Designing a minibinder against YbaB

The starting design is a largely helical minibinder of 64 residues, and it has no well-defined seat on its target, the DNA-binding protein YbaB from Pseudonocardiaceae.

Target sequence: MVRPMIDPAARKADYERLRDDLLEIRQRIADIEATADSPDGLVSATVVGRGELSELYLDPRIYRTTDSKALAASIVDTIRDAVTRSQEQLFDITRQFLPPNAKFEETDVHTGPFLHQLDRKIKGEL

Starting design: SIEELVEKAKNGELTEEEVLSVLKEAIKSGNKEAARQLGEVAEENDWEDAIFMYAMAGLAFPHQ

Folding the sequences together gives this model.
Amino acid sequence: MVRPMIDPAARKADYERLRDDLLEIRQRIADIEATADSPDGLVSATVVGRGELSELYLDPRIYRTTDSKALAASIVDTIRDAVTRSQEQLFDITRQFLPPNAKFEETDVHTGPFLHQLDRKIKGEL
Amino acid sequence: SIEELVEKAKNGELTEEEVLSVLKEAIKSGNKEAARQLGEVAEENDWEDAIFMYAMAGLAFPHQ
């Protein structure tokens, strides 16, 4: 099967459009914001982008306890939840570059989209 | 080594497909400088597929 002849200028314009789309996606990733709250409402964590902690809220009621170990665990868990929520957004934003049946739990959300597309290109599937 | 392969790419000794393979290894190993140099080689050769894949690499290395 002979591939259709494509106008070189049209092909270059297509690649430039795809590059511009990638830069927009990059901005959407930078704009990610995710917040999680502990079950008791005493801890709230906000992360931005690819999971960088930007805000940690501790309700004044935390001073009613002397169990610092439990408080520290609650803080760590809340931050972990916020990071997971940010990674879910990242997965959704980049889903179009992943296998159609990709699952969040099985995906390296940071490099998976690139590596999948590159493997397809190397194999000639694009 | 990646560095040796990058030097070959800069000297015109690799095909577009070979450059794409080295770019894959650079991304997997987190080698940002190798990826950047391979992007330059792709642009110098006007290799559209490699240029596109280098733009995709920006998603893997969000430096800012």

All structures and binding changes here are computed from modelled interfaces, not measured. Each mutant is made from and compared with the current lead, the best design so far. Mutations are always in the binder, and the residues they touch belong to YbaB.

1. Ser21→Thr adds a methyl group in helix 2, where serine has no established partner. On this prediction, binding would be no different. The binder still has no reliable placement, so this conservative change seems to offer no new anchor, and the starting design stays.

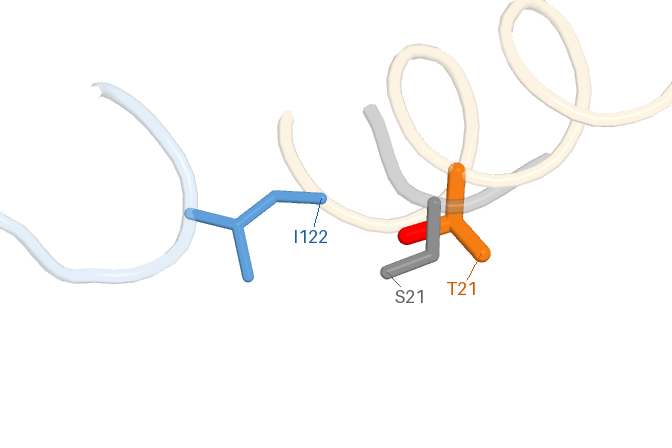
Ser21→Thr with target Ile122, showing the old side chain in gray, the new one in orange and the target residue in blue. Each close-up shows one of several predicted models, with close polar atoms joined by dashes; the text goes by what most predictions agree on, which may be fewer bonds.

2. Ala60→Leu enlarges a helix 4 residue that likewise has no assignable contacts. The predicted outcome is a binder on par with the current lead. Its placement remains uncertain, suggesting that extra nonpolar bulk here is not enough to settle it. Ala60 stays.

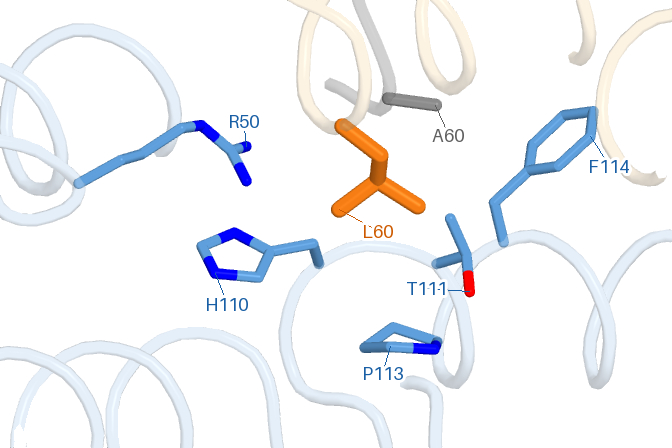
Ala60→Leu with target Arg50, His110, Thr111, Pro113 and Phe114.

3. Leu23→Val + Ile27→Lys + Phe52→Met changes nonpolar residues in helices 2 and 4, none with a known partner yet. The thing to know is that this combination is predicted to weaken the interaction. No dependable pose emerges. Lost hydrophobic surface is a plausible cause, but no single mutation can be blamed.

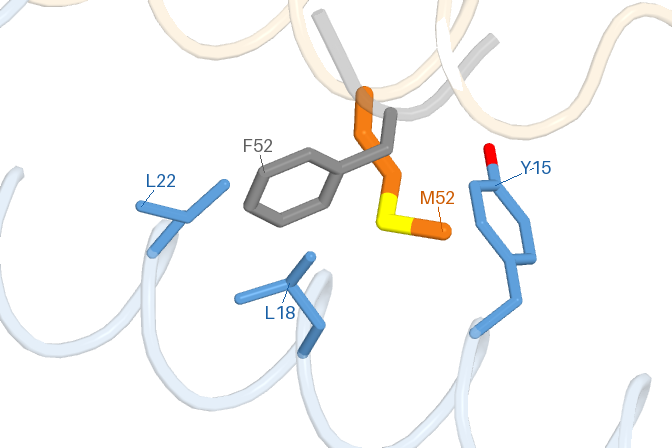
Phe52→Met with target Tyr15, Leu18 and Leu22.

4. Leu59→Pro replaces a helix 4 leucine whose contacts are still undefined. In the model, this mutant seems to bind less strongly than the current lead, and it remains unplaced. Proline lacks the backbone amide hydrogen that a helix uses, so it may distort this turn.

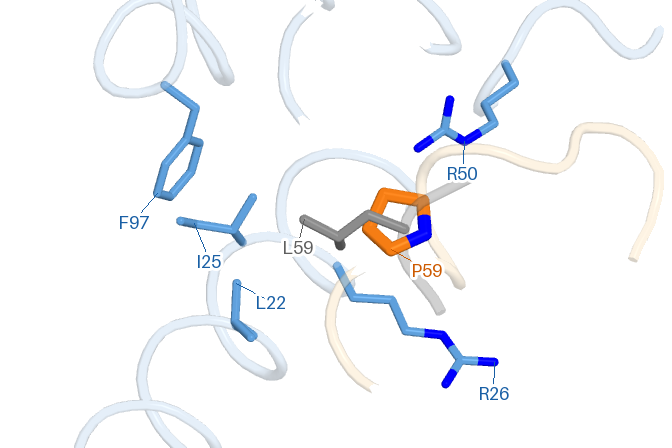
Leu59→Pro with target Leu22, Ile25, Arg26, Arg50 and Phe97.

5. Leu59→Ile exchanges the same leucine for its isomer. By this calculation, binding would be about the same. There are again no trustworthy contacts to read, but keeping the size and nonpolar character probably makes the swap tolerable. Leu59 stays.

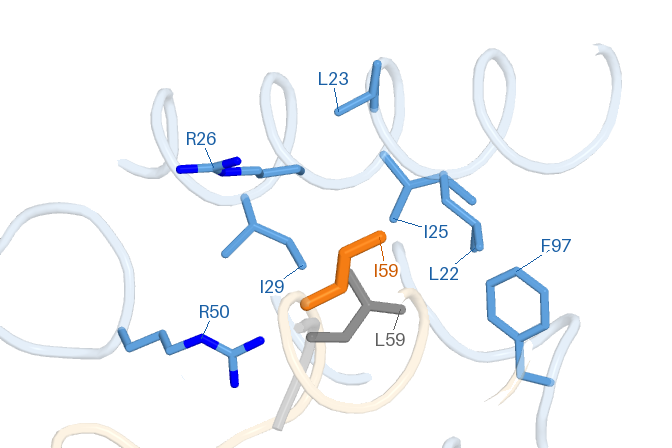
Leu59→Ile with target Leu22, Leu23, Ile25, Arg26, Ile29, Arg50 and Phe97.

6. His63→Ile alters the loop at the binder's C-terminus, where histidine has no identified partner. The computed verdict is a binder likely tighter than the current lead. A definite pose now appears, with Ile63 resting against target Ala30 and Arg50. A nonpolar side chain presumably suits alanine's methyl group and arginine's hydrocarbon stem. This mutant becomes the current lead.

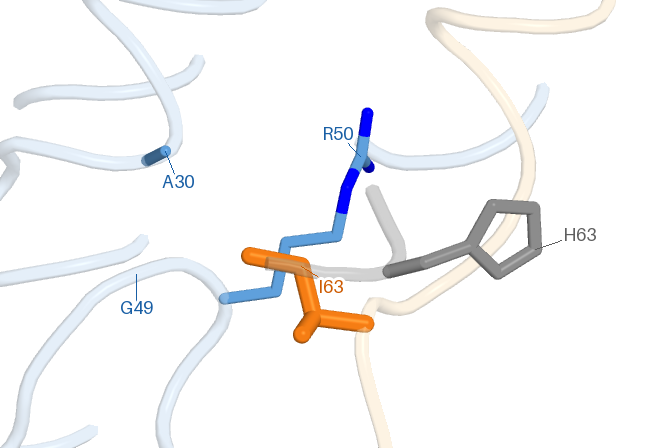
His63→Ile with target Ala30, Gly49 and Arg50, the old binder overlaid on the new pose.

7. Ile51→Glu + Phe52→Trp + Pro62→Leu spans helix 4 and the terminal loop. Ile51 lies against target Tyr15, Phe52 meets Leu22, and Pro62 grazes Arg50. Taken together, the mutations are expected to weaken the interaction, and the defined pose is lost. Putting a charge at a nonpolar contact could contribute, as could loosening the loop, but their effects cannot be separated.

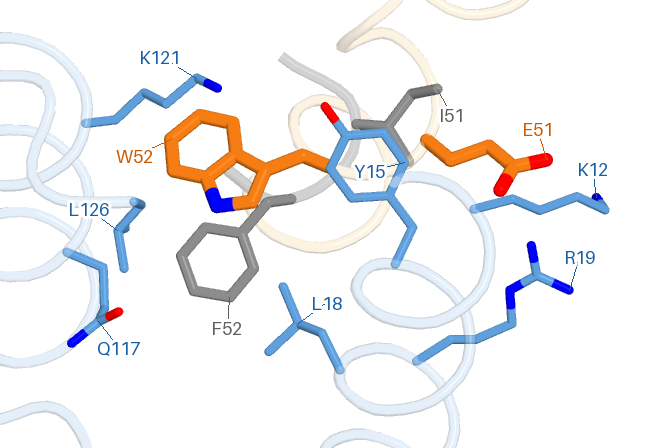
Phe52→Trp + Ile51→Glu with target Lys12, Tyr15, Leu18, Arg19, Gln117, Lys121 and Leu126.

8. Phe61→Ser removes the ring from a loop residue whose backbone hydrogen-bonds to target Arg50. The mutant appears, in the prediction, to bind less strongly than the current lead, and it cannot be placed reliably. Serine could make the same backbone bond, so that contact alone does not explain the loss. Perhaps the ring helps organize the loop.

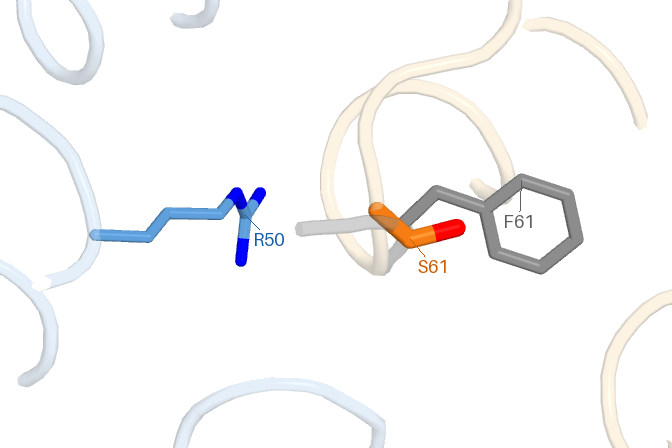
Phe61→Ser with target Arg50.

9. Leu59→Ser shortens a side chain that now nestles against target Ile25, Arg26 and Phe97, while its backbone hydrogen-bonds to Arg50. On this prediction, binding would be weaker. No clear pose survives, probably because a small polar residue cannot cover the hydrophobic patch that leucine occupies.

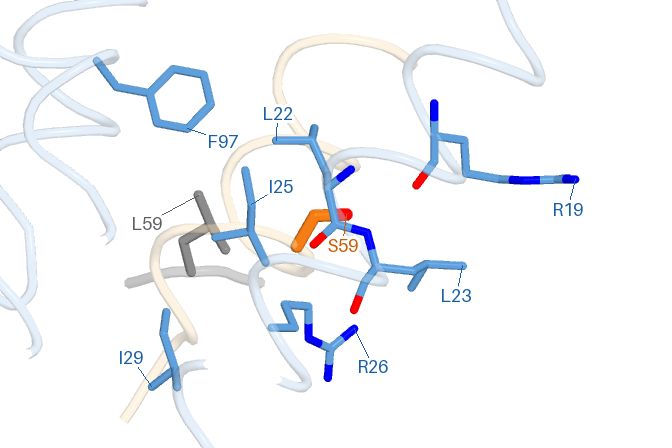
Leu59→Ser overlaid on the earlier pose, with target Arg19, Leu22, Leu23, Ile25, Arg26, Ile29 and Phe97.

10. Ala55→Lys + Phe61→Glu + Pro62→Leu changes a helix 4 alanine that brushes target Leu22, along with loop residues that meet Arg50 through a backbone hydrogen bond and a glancing touch. The predicted result is a much looser binder than the current lead, with no settled placement. Losing the Phe61 ring may matter, as with serine, though any of these mutations could contribute.

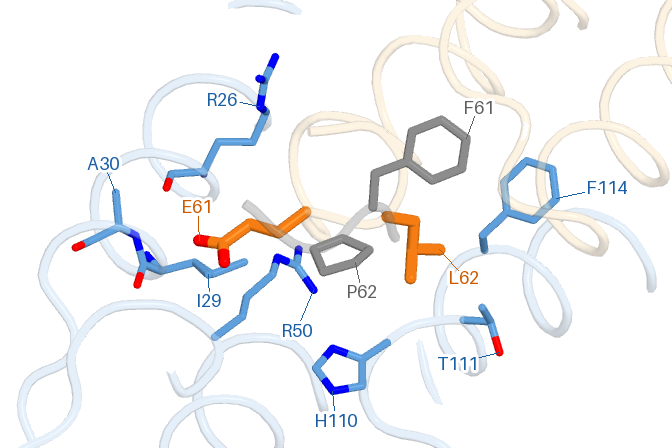
Pro62→Leu + Phe61→Glu overlaid on the earlier pose, with target Arg26, Ile29, Ala30, Arg50, His110, Thr111 and Phe114.

11. Leu59→Trp puts a large aromatic group where leucine meets target Ile25, Arg26 and Phe97. The point to note is that it greatly weakens the modelled interaction. The pose becomes uncertain, and crowding is a likely cause. Among the replacements so far only isoleucine is tolerated, suggesting a preference for a medium-sized aliphatic side chain.

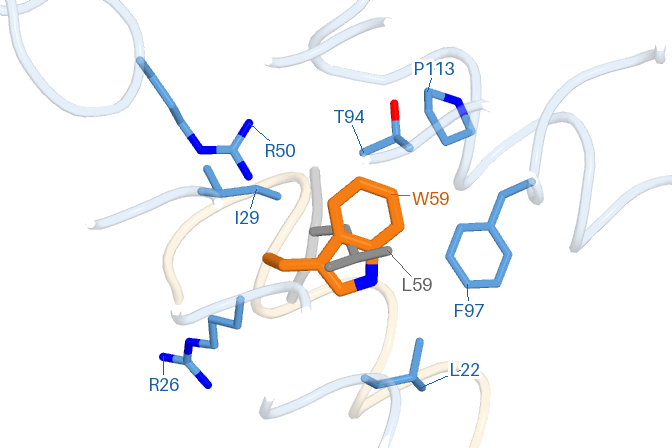
Leu59→Trp with target Leu22, Arg26, Ile29, Arg50, Thr94, Phe97 and Pro113.

12. Glu17→Lys + Phe52→Trp + Ala55→Lys involves helices 2 and 4. Glu17 has no lasting partner, Phe52 rests on target Leu22, and Ala55 only skims that leucine. In the model, this mutant seems to bind far more strongly than the current lead, and it takes that role. The binder shifts: Lys17 lies against target Ile122, Trp52 meets Tyr15, and Lys55 has no consistent contact. Binder Leu20 gains target Leu118 and Ile122, and binder Lys24 trades packing on Leu115 for a salt bridge to Asp119. Binder Leu23 and Ile51 leave target Phe114 and Tyr15, respectively. The gain may come from helix 2 settling onto the target's C-terminal helix. No mutation earns sole credit, and both Trp52 and Lys55 also occur in combinations that fare worse.

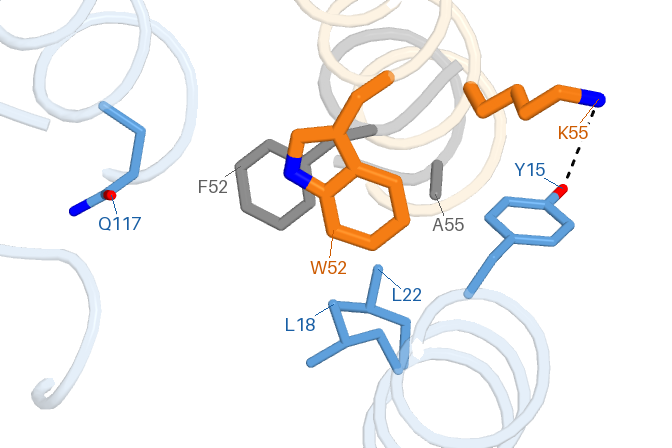
Phe52→Trp + Ala55→Lys with target Tyr15, Leu18, Leu22 and Gln117.

13. Pro62→Leu, now on its own, replaces the loop proline that just reaches target Arg50. By this prediction, binding would be far weaker, and the binder loses its defined seat. So light a contact hardly explains the drop. Proline's restricted backbone may instead hold the loop in a useful shape.

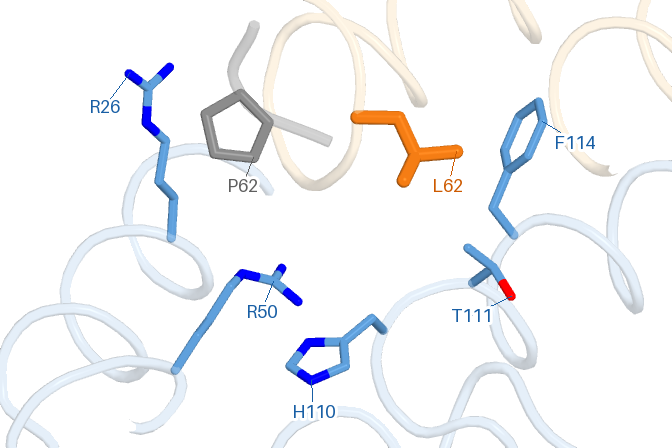
Pro62→Leu overlaid on the earlier pose, with target Arg26, Arg50, His110, Thr111 and Phe114.

14. Phe61→Ser returns in the shifted pose, where the ring presses against target Phe114. The computed outcome is a far looser binder than the current lead. Ser61 makes only faint contact with target Arg50, His110 and Thr111, which probably cannot replace the packing between aromatic rings.

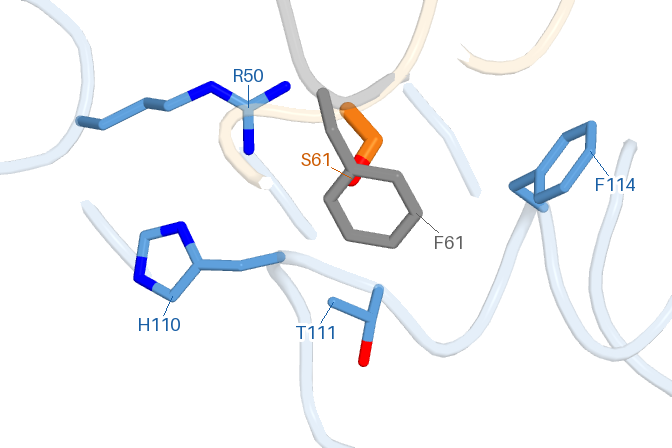
Phe61→Ser with target Arg50, His110, Thr111 and Phe114.

15. Lys17→Gln + Lys55→Val + Phe61→Leu replaces, in order, the lysine on target Ile122, an unpartnered lysine and the ring on Phe114. The thing to know is that the predicted interaction weakens sharply. Val55 finds target Leu18, Arg19 and Leu22, but Gln17 and Leu61 hold no stable contact. As the pose moves, binder Leu23 regains target Phe114, Ile51 regains Tyr15, and the Leu59 backbone bonds to Arg50. However, binder Leu20 and Lys24 lose target Ile122, and Ile27 loses Leu115. The new contacts apparently do not repay what helix 2 and the loop give up.

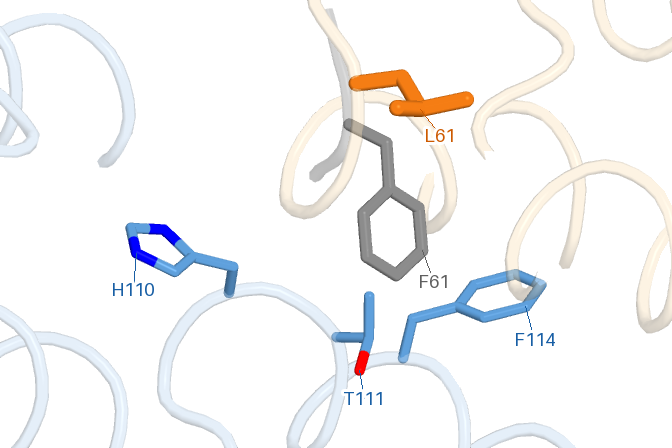
Phe61→Leu with target His110, Thr111 and Phe114.

16. Ala57→Met lengthens a helix 4 residue that already touches target Phe114. The mutant is predicted to bind far more strongly than the current lead, and it is kept. Met57 retains Phe114 and also reaches target Phe97 and Gln117. Binder Leu23 picks up target Phe114 and Trp52 gains Lys121 and Leu126, while binder Lys24 releases Ile122. Flexible, nonpolar methionine probably fills space beside the target's rings that alanine leaves empty.

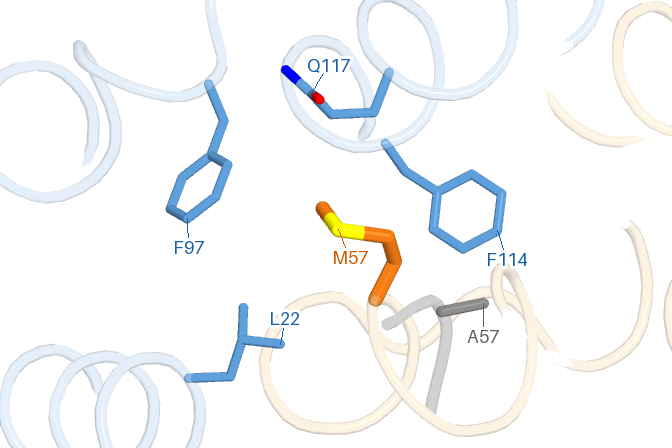
Ala57→Met with target Leu22, Phe97, Phe114 and Gln117.

The best design overall is this last mutant, which carries Glu17→Lys + Phe52→Trp + Ala55→Lys + Ala57→Met + His63→Ile. It has a confidently modelled interface and is predicted to bind far more strongly than the starting design.

Final design: SIEELVEKAKNGELTEKEVLSVLKEAIKSGNKEAARQLGEVAEENDWEDAIWMYKMMGLAFPIQ

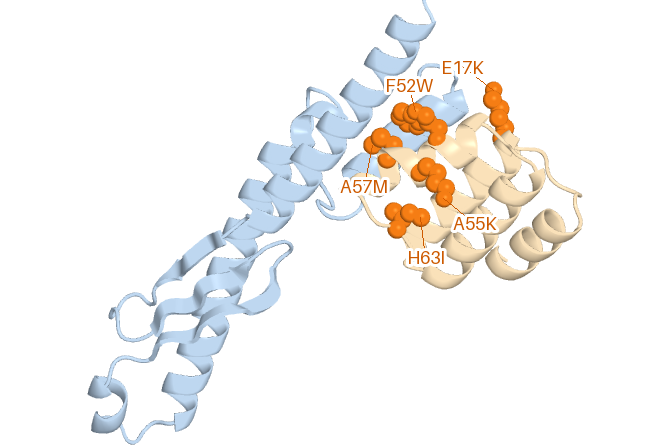
The whole final complex, with the target in pale blue, the binder in pale orange and side chains that differ from the start as orange spheres.

Against YbaB, the predictions favor a broad nonpolar face built from helices 2 and 4 and the terminal loop. Target Phe114 is its center, surrounded by binder Leu23, Ile27, Met53, Met57, Phe61 and Ile63, the last having moved from its earlier site. Position 57 does best with a long, flexible hydrophobic side chain, 61 with an aromatic ring, and 63 with isoleucine over histidine. Binder Leu20 extends the face over target Leu118 and Ile122, and the large ring of Trp52 spans target Leu18, Lys121 and Leu126. Binder Met56, Leu59 and Ala60 cover the helix around target Leu22.

The favored polar contacts are salt bridges from binder Lys24 to target Asp119 and from binder Asp49 to target Lys121, plus a backbone hydrogen bond from Ala60 to target Arg50. Lys17 and Lys55 are carried along without evidence that either helps alone. The predictions argue against removing the ring at 61, replacing Pro62 with leucine, or putting proline, a small polar residue or a bulky aromatic at 59.